Client: The target is the small subunit of a bacterial molybdopterin converting factor: MIQISFFLYNVLADAVGARQIHKTVPEGTPLLEAIQKLASEYPGAFQTLLLPNGDLSNYLKVFVNGRLVGQPDSRKILRDGDAIMLFPAVSGG

My starting binder is a nanobody: QVQLVESGGGLVQAGGSLRLSCAASGSISKGYVMGWYRQAPGKQRELVAAIDSRGDAVYADSVKGRFTISRDNAKNTVYLQMNSLKPGDTAVYYCNLFSLLGGRAYQYWGQGTQVTVSS

Folding the sequences together gives this model.
Amino acid sequence: MIQISFFLYNVLADAVGARQIHKTVPEGTPLLEAIQKLASEYPGAFQTLLLPNGDLSNYLKVFVNGRLVGQPDSRKILRDGDAIMLFPAVSGG
Amino acid sequence: QVQLVESGGGLVQAGGSLRLSCAASGSISKGYVMGWYRQAPGKQRELVAAIDSRGDAVYADSVKGRFTISRDNAKNTVYLQMNSLKPGDTAVYYCNLFSLLGGRAYQYWGQGTQVTVSS
């Protein structure tokens, strides 16, 4: 098992009710699966941020350890201590 | 320990421009994200723009095409060029630095700079 941290921003933080969430996940967990699991724990909070097939939408920007990641990098295997920023780039004013 | 120093806020008429600067000093890791947040009266603080160490940037949709974030890695300084300002951009703007140092995540905040856009 490894420990990771999610940092949530803007409307996502509001919908979840937290700005930081710590998670313990199995070794070998891909980034995308960790995001999908988090989304399943907060029904509706990730509306429009994930595509119906579970991939990241263009409205969810993800940084891992201070680096912006794209869709191919969503399969990257997480390591203990990884810090994941989730920034919803949605219209809001 | 990191200190953030903001500058560039002020009063401007709608349609005008401002440039914000935020200089970071102290012990900063290679893998960090700098960004600008804003908080209008009665509203929650929101991330407006962020930029990683490679210069890859993201923007809130409300400022896309009008605001440009940039950075000078040698100076650990981030800039926010704000063009075509609207009264709805009125807020206190905060600089933020998110960094990993020694395997721990740290966030640092500036004290904020007021931006006021008059109609």

Where do they meet, numbering sequentially along each chain?

Consultant: On a largely hydrophobic strand surface formed by target F7, Y9, F63, M85 and F87, bordered by the loop from N65 to L68 and the C-terminal tail. All three binder CDRs take part, along with framework residues such as Y37 and L47. Every structure and binding outcome here is computed, not measured.

Client: After the first step, D52S/F98Y, how well is the binder predicted to bind?

Consultant: Probably less well than before. In CDR2, binder D52 rests on target F63 and hydrogen-bonds to the L68 backbone, while F98 in CDR3 lies against target F7, A83 and M85. Serine shortens one side chain and tyrosine adds a hydroxyl in greasy surroundings, but the variant has no reliable placement to show which matters. The starting design stays.

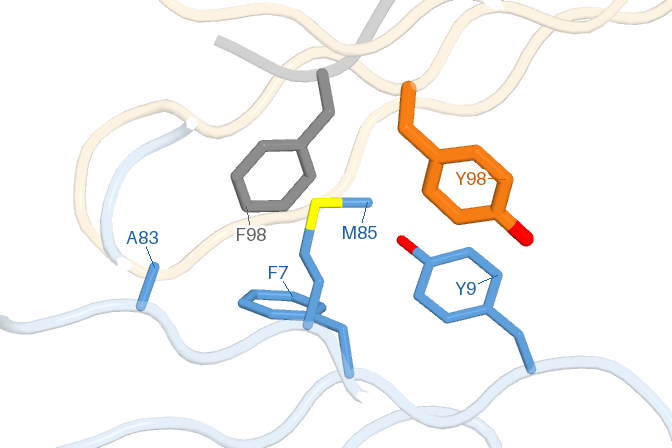
F98Y near target F7, Y9, A83 and M85, with the old side chain gray, the new one orange and target residues blue. The close-ups each come from a single predicted structure, whose polar contacts are dashed; some don't hold up in repeat predictions, and the text doesn't count them.

Client: Would D52Y/Y59D be expected to raise or lower binding?

Consultant: Lower it sharply, most likely. A bulky ring may not fit where binder D52 meets the target loop, and binder Y59, which only grazes target F87 and A89, becomes charged. The docking turns uncertain, so either could be responsible.

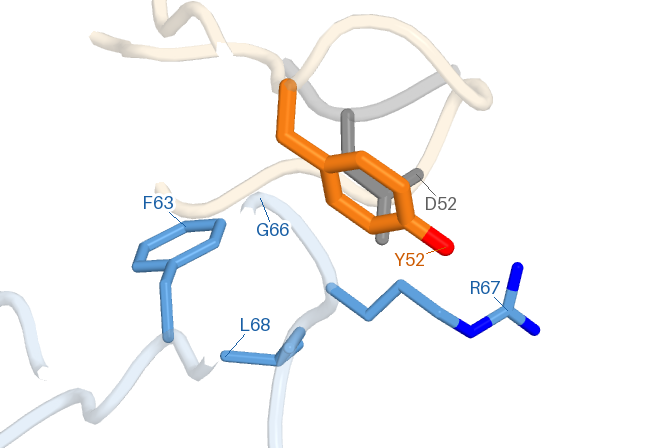
D52Y beside target F63, G66, R67 and L68.

Client: What happens to predicted binding with V33I/V58A?

Consultant: It likely goes up, making this the best design so far. Binder I33 in CDR1 keeps target F63 and G66, though not M85 in this model. Binder A58 in CDR2 gives up target L68 but retains K61, F63 and F87. Its neighbors A57 and Y59 gain backbone-to-backbone hydrogen bonds with target G92 and V90, and binder D52 now touches target R67. A smaller residue at 58 may let CDR2 settle against the tail, although I33 could also contribute.

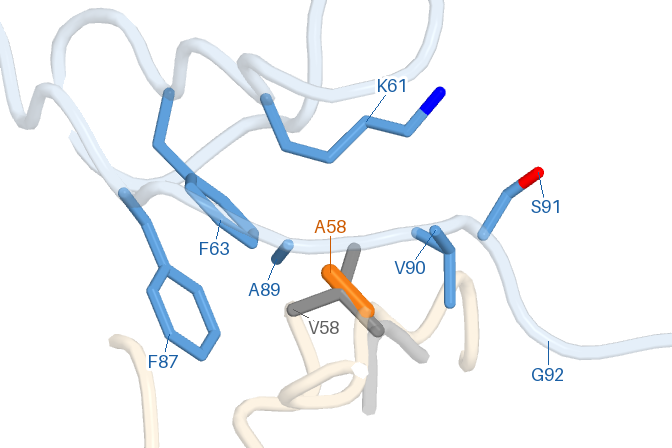
V58A with target K61, F63, F87 and the tail from A89 to G92.

Client: Building on that, does A57L/G103Y strengthen or weaken the modelled complex?

Consultant: It is predicted to weaken it greatly, leaving no dependable binding geometry. Binder A57 pairs with the backbone of target G92, and G103 in CDR3 just brushes target G81. Both substitutions add bulk, so crowding at either is plausible.

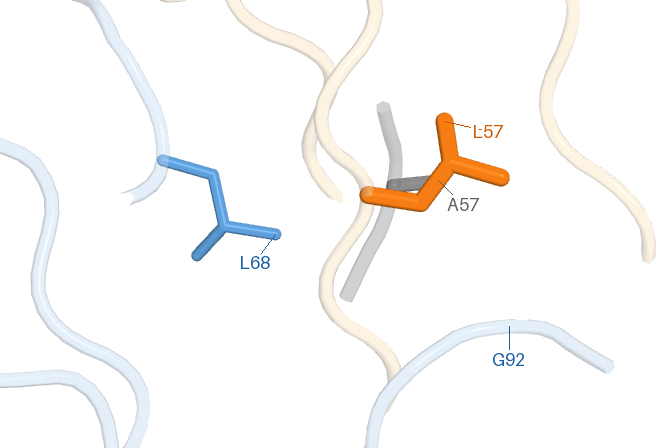
A57L near target L68 and G92, with the variant overlaid on the earlier design's pose.

Client: Does I33T/A58V reduce the computed affinity?

Consultant: Yes, the predicted affinity falls. The binder shifts, and its now polar residue 33 leaves target F63 and G66 to touch F87 and hydrogen-bond with N10 and the P88 backbone. Binder V58 keeps target F63 and F87 but not K61. Framework Y37 and L47 lose target Y9, and L47 loses its backbone hydrogen bond to target N10. The new bonds apparently don't repay those losses.

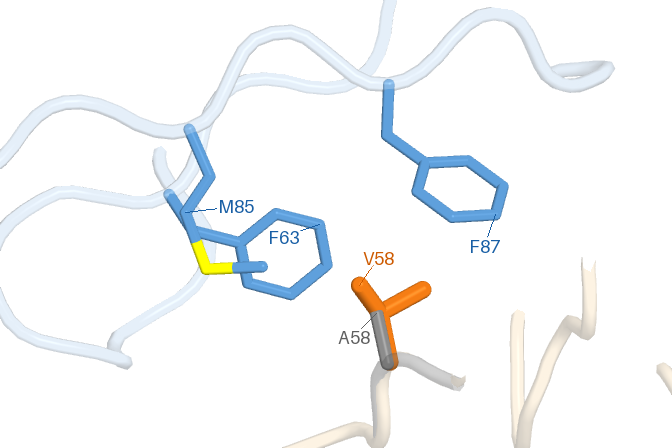
A58V near target F63, M85 and F87, with the old binder overlaid on the new pose.

Client: How well is it expected to bind after L100R/G102S?

Consultant: Probably better than before, and both CDR3 substitutions are carried forward. Binder L100 touches target N65. Arginine keeps that contact and reaches target G81, hydrogen-bonding to its backbone. A long hydrogen-bond donor seems suited to this polar rim. Position 102 makes no lasting contact either way, so R100 is the likelier cause, though it isn't tested alone.

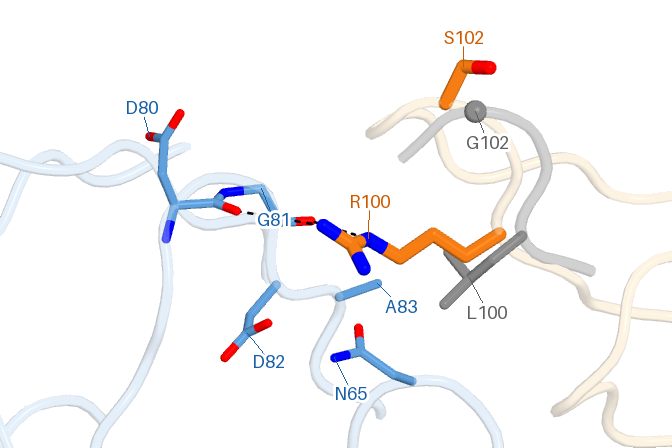
L100R/G102S with target N65, D80, G81, D82 and A83.

Client: Against that design, would D52N/A58V be predicted to raise or lower binding?

Consultant: Lower it a great deal, most likely. Without its negative charge, binder residue 52 loses the positive target R67, and its hydrogen bond moves from the backbone of target L68 to that of G66. Binder R54 also loses its bond to target L68. Binder V58 touches the same residues as alanine, so the disturbed loop contacts are suspect, but extra bulk at 58 may share the blame.

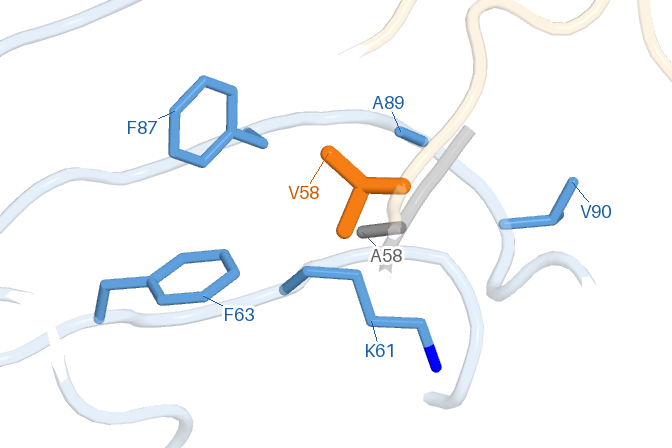
A58V among target K61, F63, F87, A89 and V90.

Client: What happens to modelled binding with R54E?

Consultant: It likely stays put, so R54 remains. This CDR2 arginine lies against target R67, close to a like charge, and hydrogen-bonds to the target L68 backbone. Glutamate keeps the R67 contact and removes the repulsion, but forfeits the bond. Those effects may cancel.

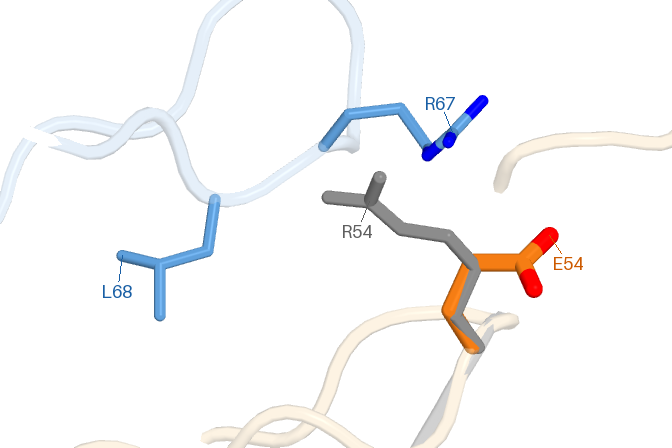
R54E beside target R67 and L68.

Client: Is R54L/F98Y expected to strengthen or weaken the complex?

Consultant: It weakens it severely in the prediction, and no convincing pose emerges. Leucine cannot replace binder R54's hydrogen bond to target L68, though glutamate does without it too. That casts suspicion on the hydroxyl added at binder 98, facing target F7, A83 and M85, but F98Y again comes paired.

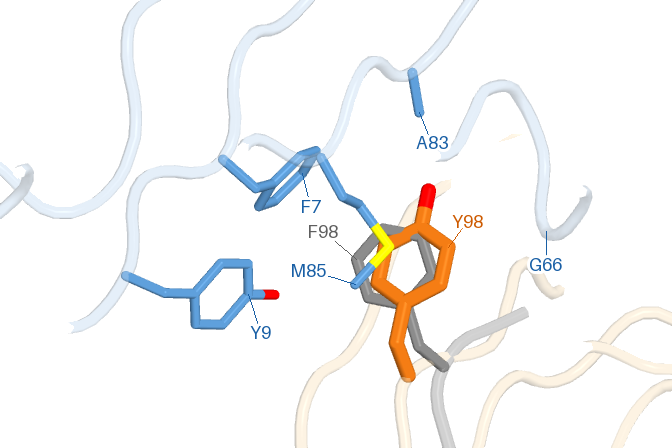
F98Y with target F7, Y9, G66, A83 and M85.

Client: Does I33Y/Y59A reduce the modelled affinity?

Consultant: Yes, a large drop is predicted. Binder Y33 touches target F63, G66 and M85, as I33 does in the best design so far. Binder A59 keeps the backbone bond to target V90 but stops touching G92, while binder F98 picks up target N65. Crowding at 33 or lost packing at 59 could matter, but such modest contact changes don't explain the size of the drop.

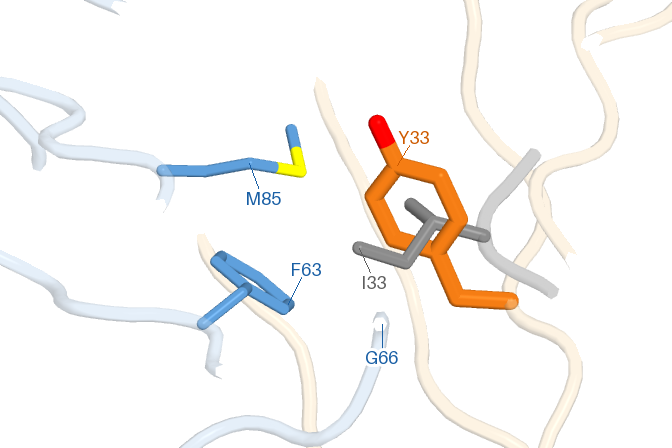
I33Y against target F63, G66 and M85.

Client: After G31Y/F98I, how well is it predicted to bind?

Consultant: Probably far less well. Binder position 31 in CDR1 only skims target N65, before and after. Binder I98 lets go of target F7 and A83 and merely grazes Y9 and M85, while binder A57 and Y59 lose their backbone bonds to the target tail. A branched side chain may be unable to cover what the flat ring does, although replacing the glycine could also distort CDR1.

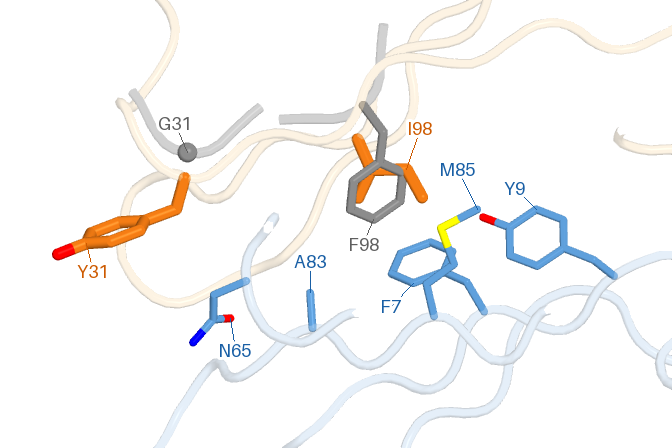
G31Y/F98I with target F7, Y9, N65, A83 and M85.

Client: Would K30R be expected to raise or lower binding?

Consultant: Neither; it would likely leave binding unchanged. This CDR1 substitution preserves the charge, and neither side chain stays in contact with the target. K30 is retained.

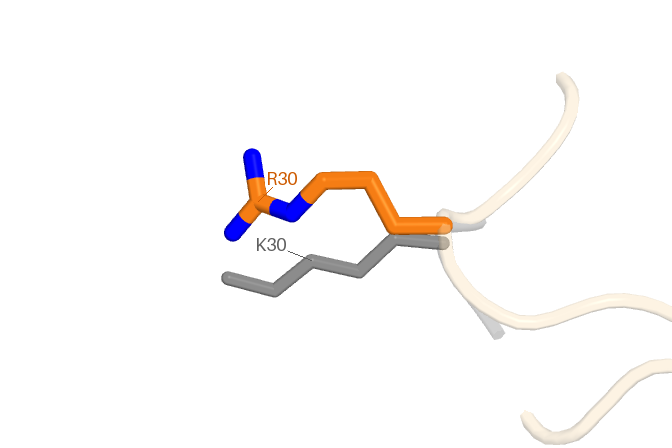
K30R, with no target residue close enough to draw.

Client: What happens to computed binding with R54G/A58I?

Consultant: It likely goes down steeply. Glycine at binder 54 abandons target R67 and L68. Binder I58 still meets target K61, F63 and F87, but binder Y59 loses its backbone bond to target V90, and L47 loses target Y9. The larger residue may prop the binder away from the surface, and glycine may loosen CDR2 as well.

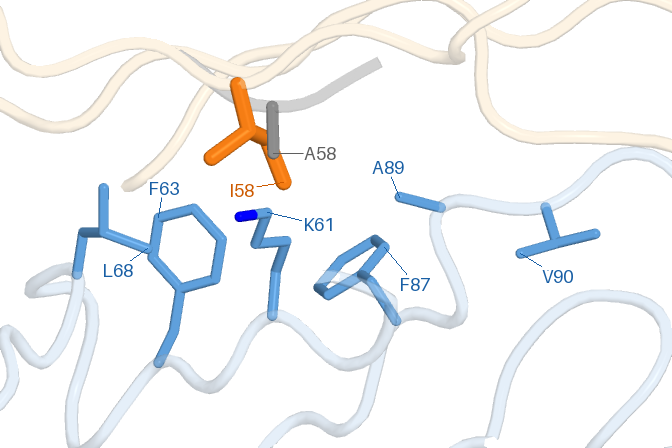
A58I among target K61, F63, L68, F87, A89 and V90.

Client: Is A58S alone predicted to strengthen or weaken the complex?

Consultant: The model says it weakens it. Serine keeps target K61 and F87 but loses F63, and binder D52 slips off target R67. Since serine is small, size seems to be only part of the requirement: a hydroxyl probably suits this aromatic patch less than alanine's plain methyl does.

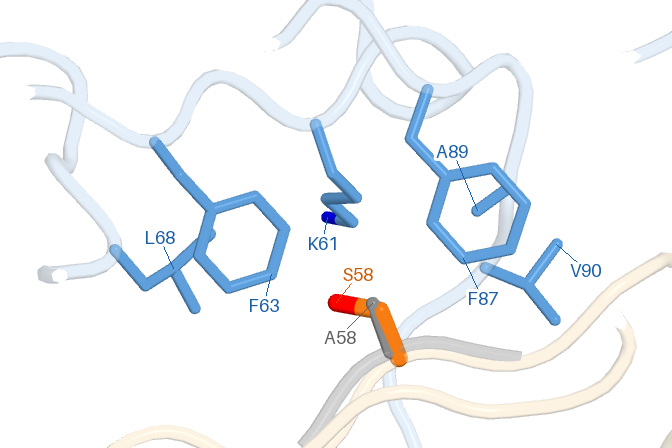
A58S among target K61, F63, L68, F87, A89 and V90.

Client: Does Y32V/D56I reduce the predicted affinity?

Consultant: Yes, it is expected to. Binder 32 still just brushes target G66, and binder 56 still rests on target L68, so the greasier isoleucine finds no new partner. Binder I33 and F98 both lose target M85. Perhaps the loops shift, but the direct contacts don't identify a culprit.

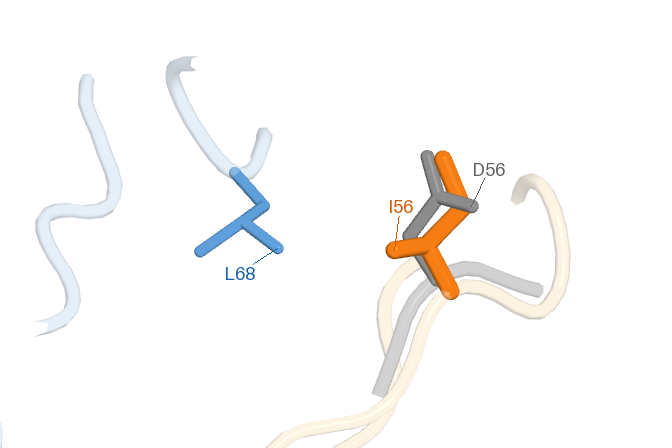
D56I next to target L68.

Client: How well is it expected to bind after F98S?

Consultant: Probably much less well, and its position on the target becomes unclear. This substitution isolates binder F98: a small polar side chain replaces the ring covering target F7, A83 and M85. I infer that the ring is a main hydrophobic anchor.

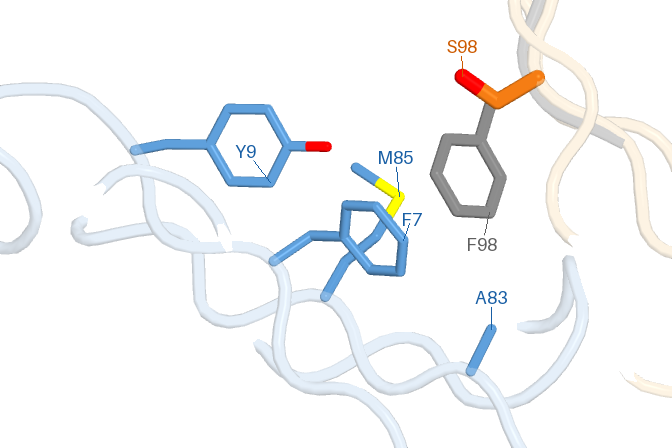
F98S near target F7, Y9, A83 and M85, with the variant overlaid on the earlier design's pose.

Client: Would A50I be expected to raise or lower binding?

Consultant: Lower it, most likely. Binder A50 in CDR2 touches target F63, and isoleucine adds M85 and F87. The extra contacts don't explain the loss, though a branched side chain could be straining a space that alanine already fills comfortably.

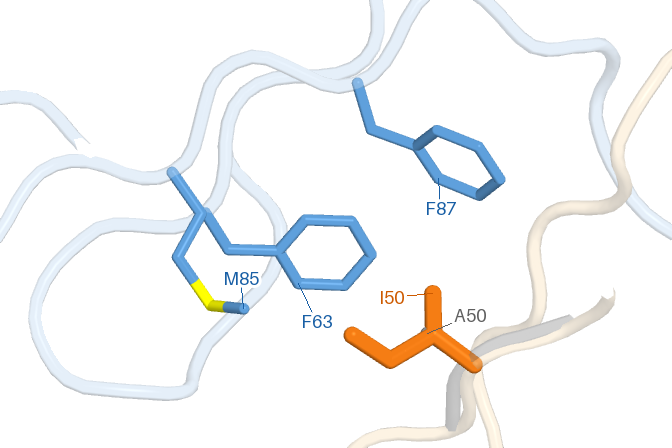
A50I against target F63, M85 and F87.

Client: What happens to predicted binding with Y59V?

Consultant: It likely goes up, so V59 is adopted. Valine preserves both the backbone bond to target V90 and the contact with G92. Binder A50 and A60 now also meet target F87, and binder A57 nestles against target G92. Valine favors extended backbones and is more compact than tyrosine, which may let this stretch lie closer while still reaching G92, unlike the alanine tried earlier.

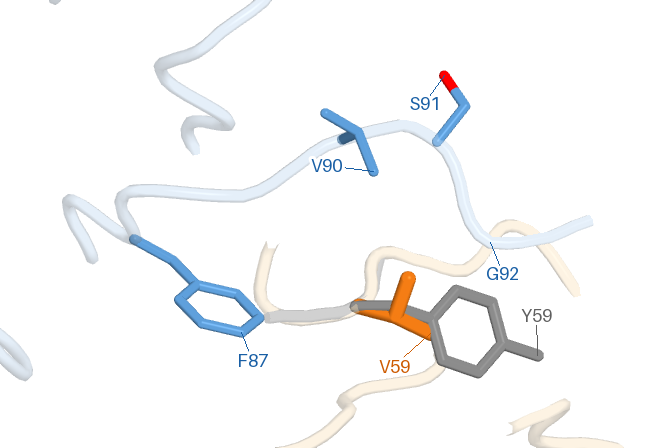
Y59V with target F87, V90, S91 and G92.

Client: On top of that, does L101R strengthen or weaken the modelled complex?

Consultant: It likely does neither, so L101 stays. Neither side chain at this CDR3 position has a lasting target contact. A hydrogen bond appears elsewhere, between binder Q44 and target R19, without evident benefit.

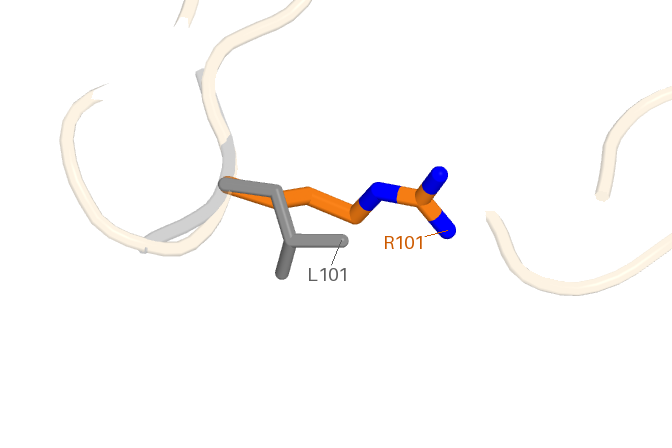
L101R, with no target residue near enough to show.

Client: Which design comes out best overall?

Consultant: The one carrying V33I/V58A/Y59V/L100R/G102S. It is predicted to bind far better than the start, with moderate confidence in its interface: QVQLVESGGGLVQAGGSLRLSCAASGSISKGYIMGWYRQAPGKQRELVAAIDSRGDAAVADSVKGRFTISRDNAKNTVYLQMNSLKPGDTAVYYCNLFSRLSGRAYQYWGQGTQVTVSS

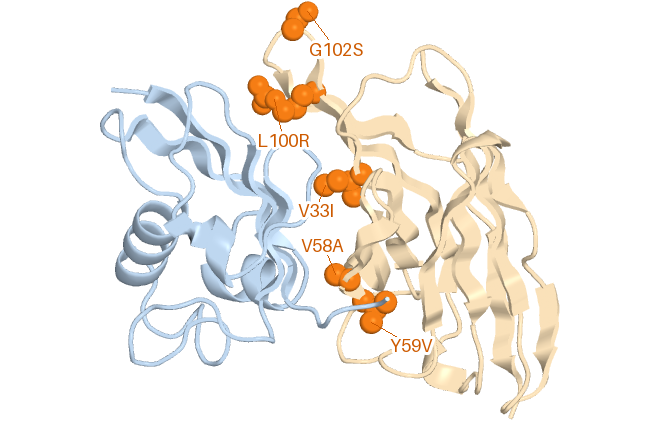
The final complex, with the target pale blue, the binder pale orange and side chains that differ from the start as orange spheres.

Client: So what does this target want from a binder?

Consultant: The predictions favor a close fit over its hydrophobic strands. That means phenylalanine at binder 98 against target F7 and A83, a medium aliphatic residue at 33 and alanines at 50 and 58 over target F63, and framework Y37 and L47 on target Y9. Along the target tail, they favor binder A57 and a compact V59, pairing backbone to backbone with G92 and V90. At the polar edges, they favor aspartate at binder 52 by target R67 and L68, and arginine at 100 reaching target G81, though neither is tested in isolation. Binder 54 accepts either charge, and 30 and 101 tolerate arginine without gain.

The clearest things to avoid are a small polar residue at 98, a hydroxyl at 58 and added bulk at 50. Paired substitutions also argue, less firmly, against enlarging 58, putting tyrosine or threonine at 33, and replacing D52 or F98 even with a close relative.